Interviewer: The target is an ASCH domain-containing protein from Bacillota: MKEQQMWREFISAHPEYQNKTYQAWSYGVEPDELARLTIENIKTATASAFEEYALENEALPEEGELNIILDANEEAVCITKTIKVTVIPFIEVSNEHAYKEGEGDRSLHYWRAVHKDFFNQSYTKKGLTFHEHIPVVCEEFEVIYK

The starting design is a 65-residue minibinder: RLDHYDRALEIAYRYLRQAGFSSLLRLFRALLEYFRDAGDEEGYDEAYEFLQALQRYRRENFGRV

Folding the sequences together gives this model.
Amino acid sequence: MKEQQMWREFISAHPEYQNKTYQAWSYGVEPDELARLTIENIKTATASAFEEYALENEALPEEGELNIILDANEEAVCITKTIKVTVIPFIEVSNEHAYKEGEGDRSLHYWRAVHKDFFNQSYTKKGLTFHEHIPVVCEEFEVIYK
Amino acid sequence: RLDHYDRALEIAYRYLRQAGFSSLLRLFRALLEYFRDAGDEEGYDEAYEFLQALQRYRRENFGRV
Repeated sequence: MKEQQMWREFISAHPEYQNKTYQAWSYGVEPDELARLTIENIKTATASAFEEYALENEALPEEGELNIILDANEEAVCITKTIKVTVIPFIEVSNEHAYKEGEGDRSLHYWRAVHKDFFNQSYTKKGLTFHEHIPVVCEEFEVIYK
Repeated sequence: RLDHYDRALEIAYRYLRQAGFSSLLRLFRALLEYFRDAGDEEGYDEAYEFLQALQRYRRENFGRV
């Protein structure tokens, strides 16, 4: 399903959103797997690197933001609503947040391994150096359409 | 129909230098609506492929996990 088709279906079913906007994106790691975890309500949080928003000339995520989650083929899978946004140093990310991200065994150790690898790669591409004190944008969300 | 692509590319190039991915993706979404409303299926499909390419580039270089 194309993202604009899913949006039209969504606002037809939920007219209160007809004048809202959305973002559409796929996960940076294992996009099919993480999209499946999102639909199954196992993954209810996500993380991104705060410093990359300014470098990419992008606005920070905000509560109430609507997102269409895309799969590896860039096809729409579901719509989420952001319910909480916090910015904290990588080293301070909690066990609770790691569990909400729903990845692997849902442990903080697994979360740190995956996110160090991902952030290190993306920072290197931009001429930056990853360190454990980089600010991380932590978002919590709920699926509102699938 | 060819004039649609030349104009769209010129606009996208200008904004790509000054705007982030979200602004450029919003432009292409507006182009998709234009082609859909005009019944231009070929223009819609070509613009959608470019939108997908932009989404893949964003995912690889600036993503959520």

How does it sit?

Designer: Its second and third helices lie against the target around Lys2, Glu3, Gln4, Glu58 and Glu74. Its tail extends along target Thr46 and Ala47, with binder Val65 among target Val29, His115 and Phe118. All structures and outcomes here are computed, not measured.

Interviewer: Take the binder replacements Ala19 to Glu, Leu32 to Ser and Phe62 to Leu. Is this variant predicted to be a stronger binder or a weaker one?

Designer: A stronger one, and it becomes the working design. Ser32 hydrogen-bonds to target Gln4, which leucine only leaned against. Leu62 keeps phenylalanine's contacts with target Glu52, Tyr53 and Glu58 but leaves Glu56, while position 19 stays peripheral. No single replacement can take the credit.

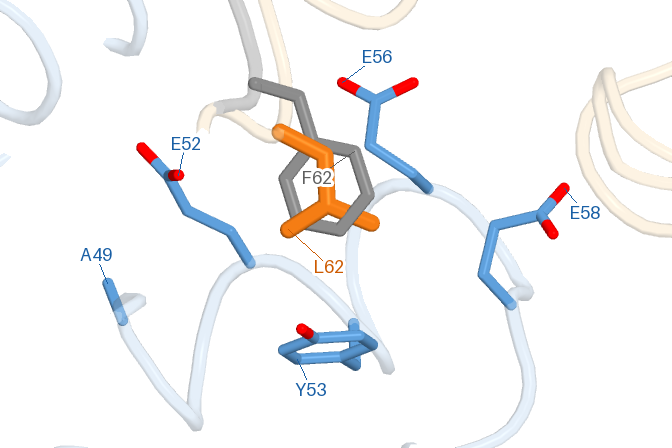
Phe62 to Leu near target Glu52, Tyr53 and Glu58, with the old side chain gray, the new one orange and target residues blue. Throughout, dashed lines are the polar contacts of just the one model drawn; the description keeps to bonds found in a majority of the models.

Interviewer: Is a variant with Ser22 to Asp, Arg29 to Leu and Ser32 to Lys predicted to beat the working design?

Designer: No, it is far weaker, with no reliable placement on the target. Ser22 hydrogen-bonded to target Glu58, which aspartate might repel. Leucine cannot reproduce Arg29's salt bridge to target Glu3, and Ser32's bond to target Gln4 is also at stake.

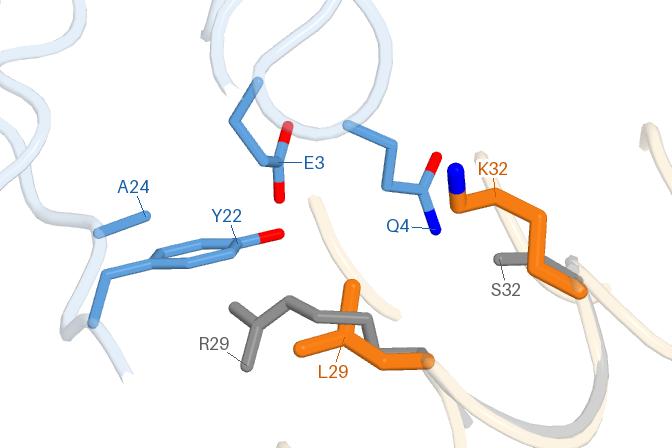
Arg29 to Leu and Ser32 to Lys, overlaid on the earlier pose near target Glu3, Gln4 and Tyr22.

Interviewer: With Arg17 to Ile, Arg64 to Phe and Val65 to Asn, is binding predicted to be less or more avid?

Designer: Less avid. Ile17 loses the backbone bond to target Asn57, and Phe64 gives up salt bridges to target Glu65 and Glu139. Asn65 bonds to target Val29's backbone but loses side-chain contact with His115 and Ala47, perhaps fitting this partly nonpolar pocket poorly.

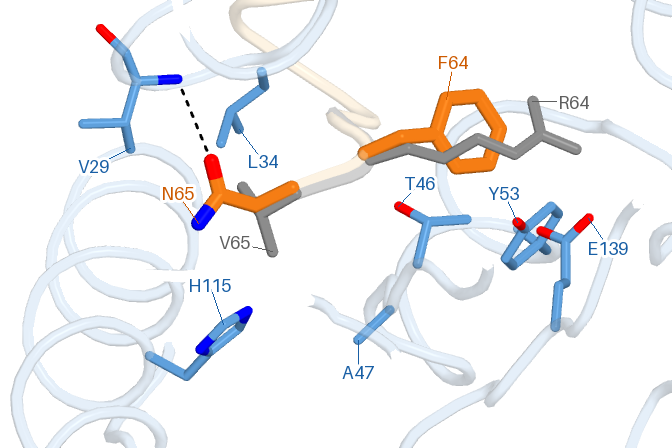
Val65 to Asn and Arg64 to Phe near target Val29, His115 and Glu139.

Interviewer: What consequence do Glu33 to Asp, Tyr48 to Phe and Arg64 to Tyr have?

Designer: Predicted binding is about unchanged. Asp33 keeps the salt bridge to target Arg8, and Phe48 stays against target Lys2 while losing a hydrogen bond to Glu3. Tyr64 trades its salt bridges for a hydrogen bond to target Tyr53, so those bridges appear replaceable.

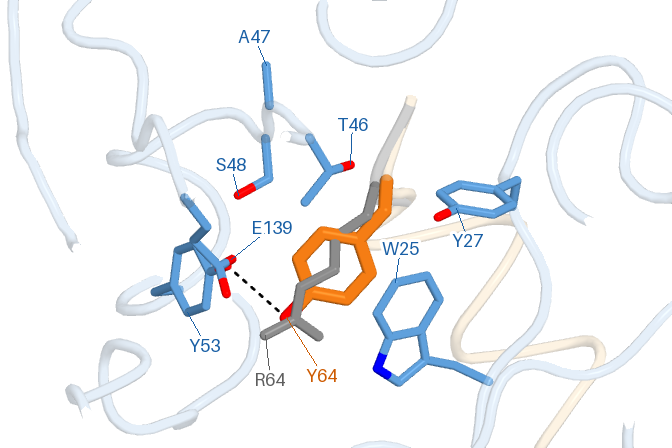
Arg64 to Tyr near target Trp25, Tyr53 and Glu139.

Interviewer: Which describes Leu25 to Gln, stronger or weaker?

Designer: Neither; it is predicted to be equivalent. Leucine has no lasting target contact, whereas glutamine reaches target Ala24's backbone. That hydrogen bond may only repay the cost of shedding water.

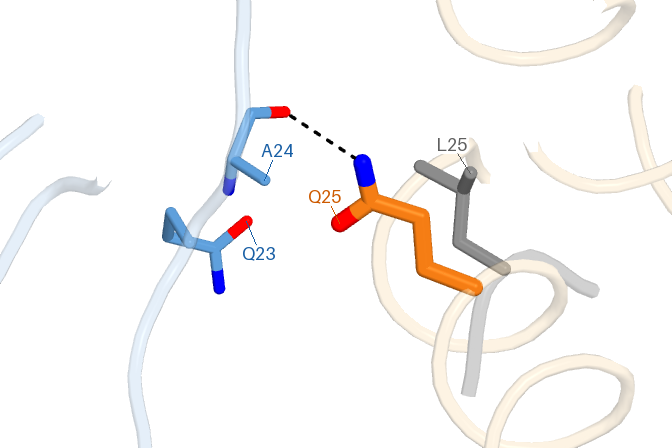
Leu25 to Gln beside target Gln23 and Ala24.

Interviewer: Is Val65 to Ile expected to bind more strongly?

Designer: No, equivalently. Isoleucine touches the same target residues, Val29, Ala47, His115 and Phe118, and preserves the backbone bonds. Its extra carbon fits without evident benefit.

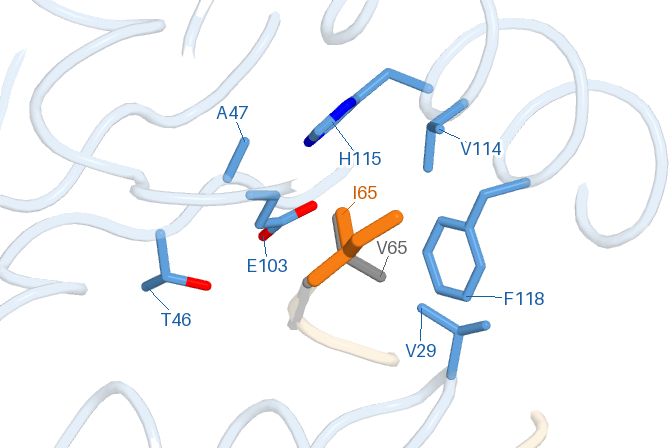
Val65 to Ile among target Val29, His115 and Phe118.

Interviewer: Should the Gln55 to His variant bind less or more avidly?

Designer: More avidly, by prediction, and it becomes the working design. Histidine retains glutamine's hydrogen bond to target Glu3 and contact with Leu70. It adds a bond to target Ala24's backbone and rests against Ala24 and Glu74. A flat ring that can hydrogen-bond seems to suit this mixed polar and nonpolar site.

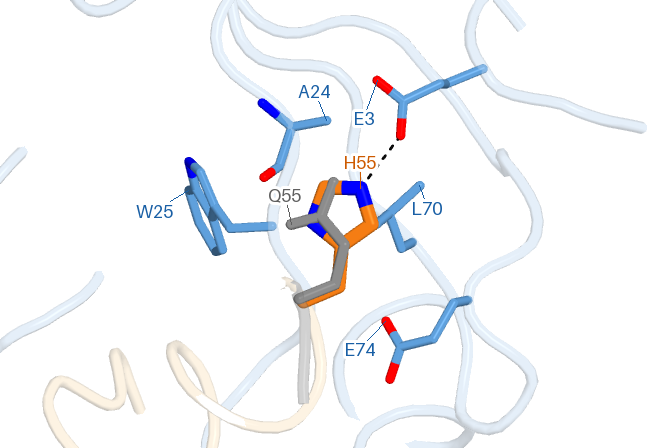
Gln55 to His among target Glu3, Ala24, Leu70 and Glu74.

Interviewer: What follows from Leu51 to Tyr, Arg64 to Trp and Val65 to His?

Designer: Predicted binding becomes far weaker. All three gain hydrogen bonds: Tyr51 to target Glu3, Trp64 to target Tyr53 and Glu139, and His65 to target Glu103. But the salt bridges from binder position 64 to Glu139 and binder Arg29 to Glu3 disappear. The bulkier rings may crowd the interface.

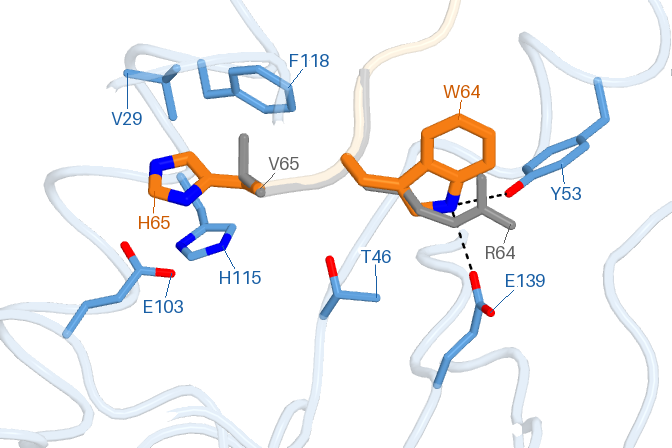
Val65 to His and Arg64 to Trp near target Tyr53, Glu103 and Glu139.

Interviewer: With His55 in place, is Val65 to Ile stronger or weaker?

Designer: Neither, the prediction says. Like valine, isoleucine nestles against target Val29, His115 and Phe118, with the same backbone bonds.

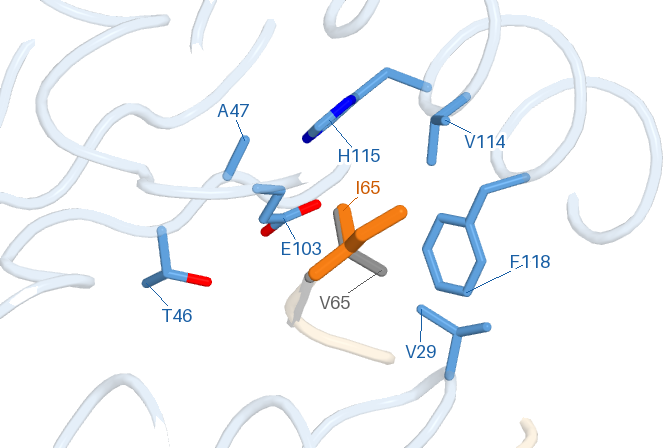
Val65 to Ile near target Val29, Ala47 and Phe118.

Interviewer: Do Glu19 to Gln, Asn61 to Trp and Val65 to Thr give a stronger predicted binder?

Designer: No, an equivalent one. Position 19 remains marginal, and Trp61 adds contact with target Lys125 and Lys126. Threonine, shaped like valine, keeps the pocket contacts and hydrogen-bonds to target Glu101 and His115. Binder Tyr57's lost bond to target Glu56 may offset these gains.

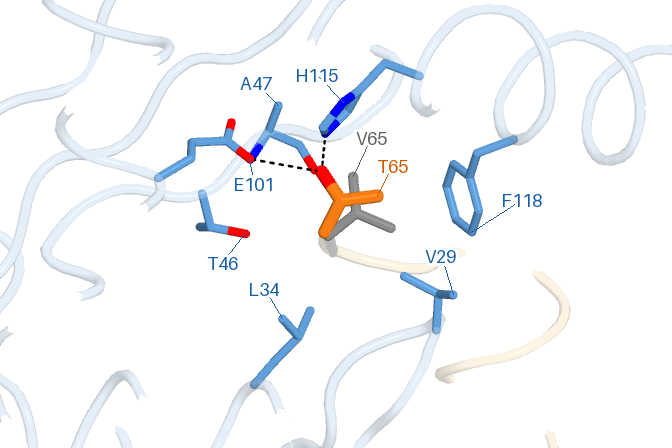
Val65 to Thr near target Glu101, His115 and Phe118.

Interviewer: Is binding less or more avid with Gly20 to His, Phe21 to Arg and His55 to Lys?

Designer: Far less avid, as modelled. Position 20 only grazes the target either way, but Arg21 loses phenylalanine's hold on target Glu56 and Glu58. Lys55 forms salt bridges to target Glu3 and Glu74 while abandoning Ala24 and Leu70. Opposite charge apparently cannot make up for the lost ring contacts.

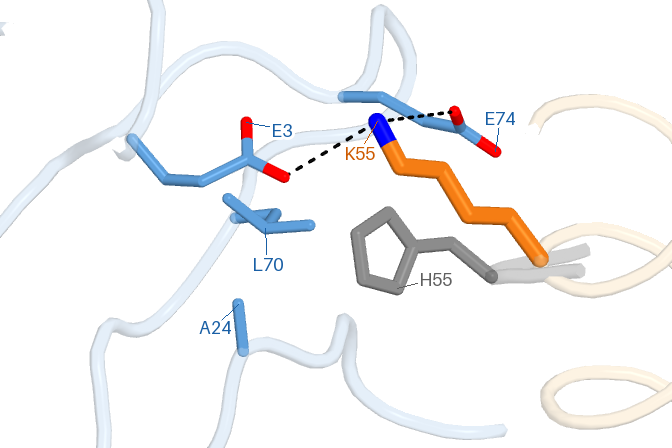
His55 to Lys near target Glu3, Ala24, Leu70 and Glu74.

Interviewer: What effect do Leu51 to Phe, Tyr57 to Arg and Asn61 to His have?

Designer: Predicted binding becomes far weaker. Phe51 touches target Glu3 as leucine did. Arg57 loses tyrosine's hydrogen bond and contact with target Glu56, though His61 picks up both. The contacts don't explain so large a drop.

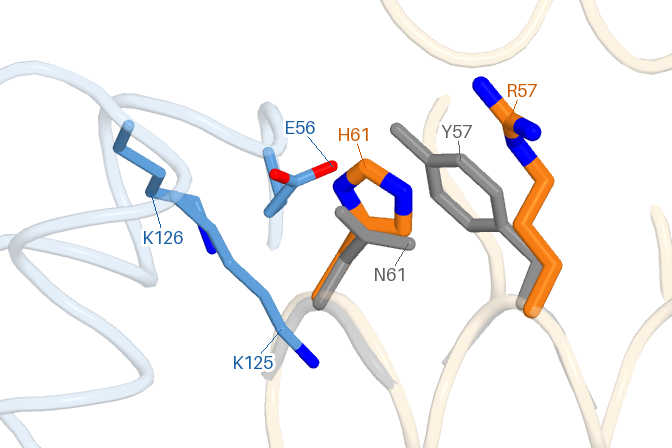
Asn61 to His and Tyr57 to Arg near target Glu56, Lys125 and Lys126.

Interviewer: On the present working design, is Leu25 to Gln stronger or weaker?

Designer: Neither; predicted binding is equivalent. Glutamine merely brushes target Gln23 and Ala24, little more than leucine offered.

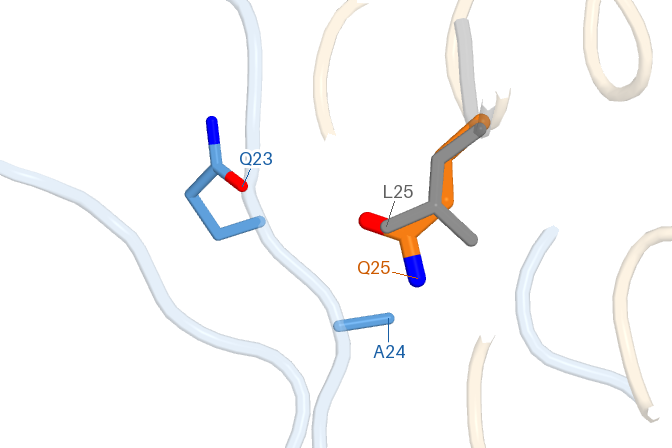
Leu25 to Gln near target Gln23 and Ala24.

Interviewer: Does Glu19 to Lys strengthen predicted binding?

Designer: No, it stays about the same. Either side chain only skims target Asn57, probably too exposed for the charge reversal to matter.

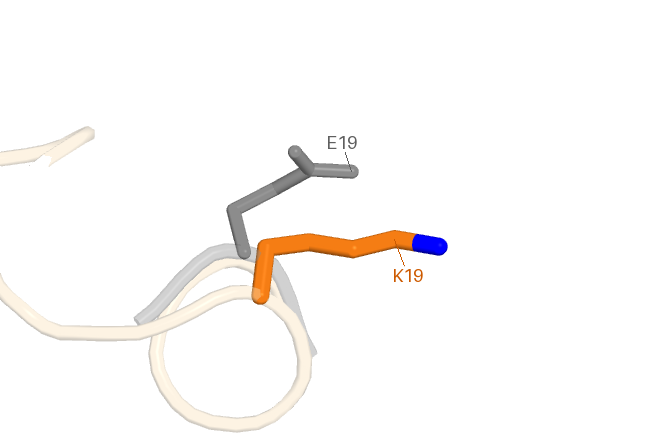
Glu19 to Lys, with no target residue close enough to show.

Interviewer: Combine Leu25 to Gln, Tyr44 to Glu and Val65 to Ile. Less or more avid?

Designer: More avid in the prediction, so all three enter the working design. Glu44 turns tyrosine's simple contact with target Lys2 into a salt bridge. Gln25 now bonds to target Gln23 and Ala24's backbone, and Ile65 adds contact with target Ala47. Those two replacements were neutral alone, which points to Glu44 or the combination, but Glu44 never appears alone.

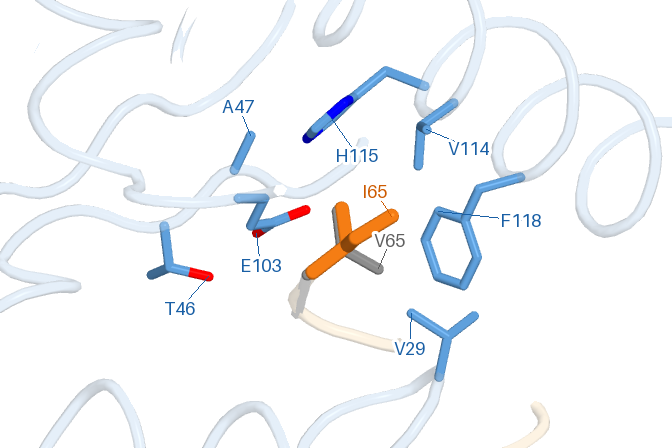
Val65 to Ile among target Val29, Ala47, His115 and Phe118.

Interviewer: What comes of Gly20 to Ser, Arg58 to Phe and Gly63 to Thr?

Designer: Predicted binding weakens. Ser20 remains peripheral. Phe58 still lies against target Trp25 but cannot form arginine's salt bridge to target Glu58. Thr63 gains contacts with target Gly28 and Glu52, though replacing glycines may strain the binder's loops.

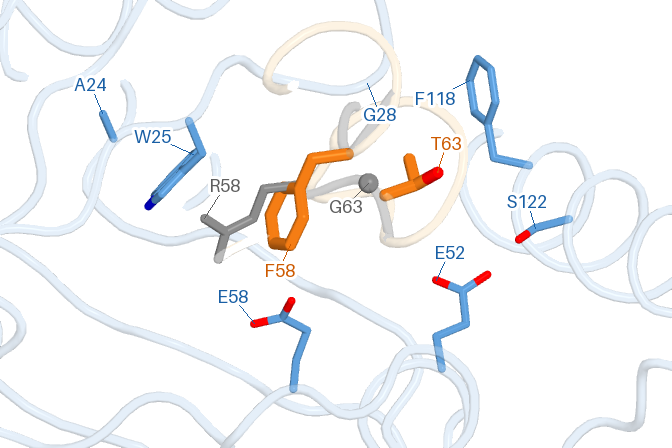
Gly63 to Thr and Arg58 to Phe near target Trp25, Gly28, Glu52 and Glu58.

Interviewer: And Gln25 to His, stronger or weaker?

Designer: Weaker, as predicted. Histidine exchanges the hydrogen bonds to target Gln23 and Ala24 for one to Glu3. Meanwhile binder Arg29 loses its bonds to target Glu3 and Tyr22, suggesting that the ring competes with a useful neighbor.

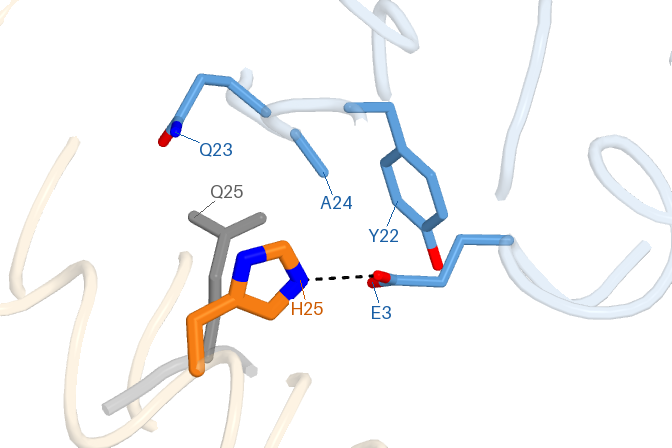
Gln25 to His near target Glu3, Tyr22, Gln23 and Ala24.

Interviewer: Which design is best overall?

Designer: The one carrying Glu19, Gln25, Ser32, Glu44, His55, Leu62 and Ile65. It has a confidently modelled interface and far stronger predicted binding than the start.

Its sequence is: RLDHYDRALEIAYRYLRQEGFSSLQRLFRALSEYFRDAGDEEGEDEAYEFLQALHRYRRENLGRI

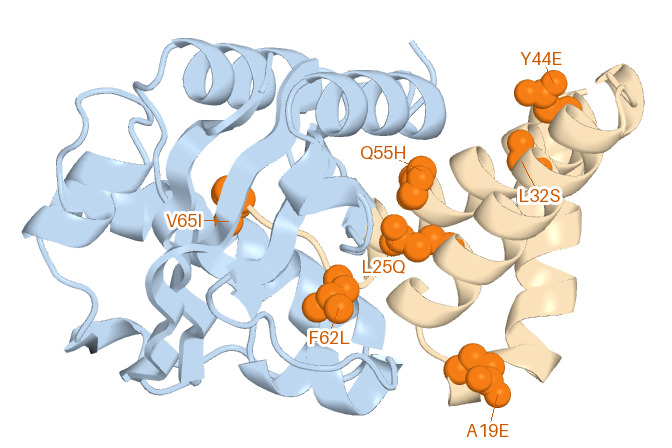
The final complex, with the target pale blue, the binder pale orange and side chains that differ from the start as orange spheres.

Interviewer: What does this target want from a binder?

Designer: The predictions favor histidine at binder position 55, between target Glu3, Ala24 and Leu70, the only gain traced to a single replacement. They also favor designs with Arg29 and Arg58 pairing with target Glu3 and Glu58, acids at 44 and 45 facing target Lys2, and Phe21 against target Glu56. Binder Ser22, Gln25 and Ser32 supply hydrogen bonds.

In the binder's tail, they favor preserved backbone bonds, leucine at 62, arginine or tyrosine at 64, and a compact branched residue at 65: valine, isoleucine or threonine. Position 19 is tolerant.

Avoid histidine at 25. Judging less surely from combined replacements, also avoid removing Phe21, Arg29 or Arg58, putting lysine at 55, or introducing rings at 51 or 65.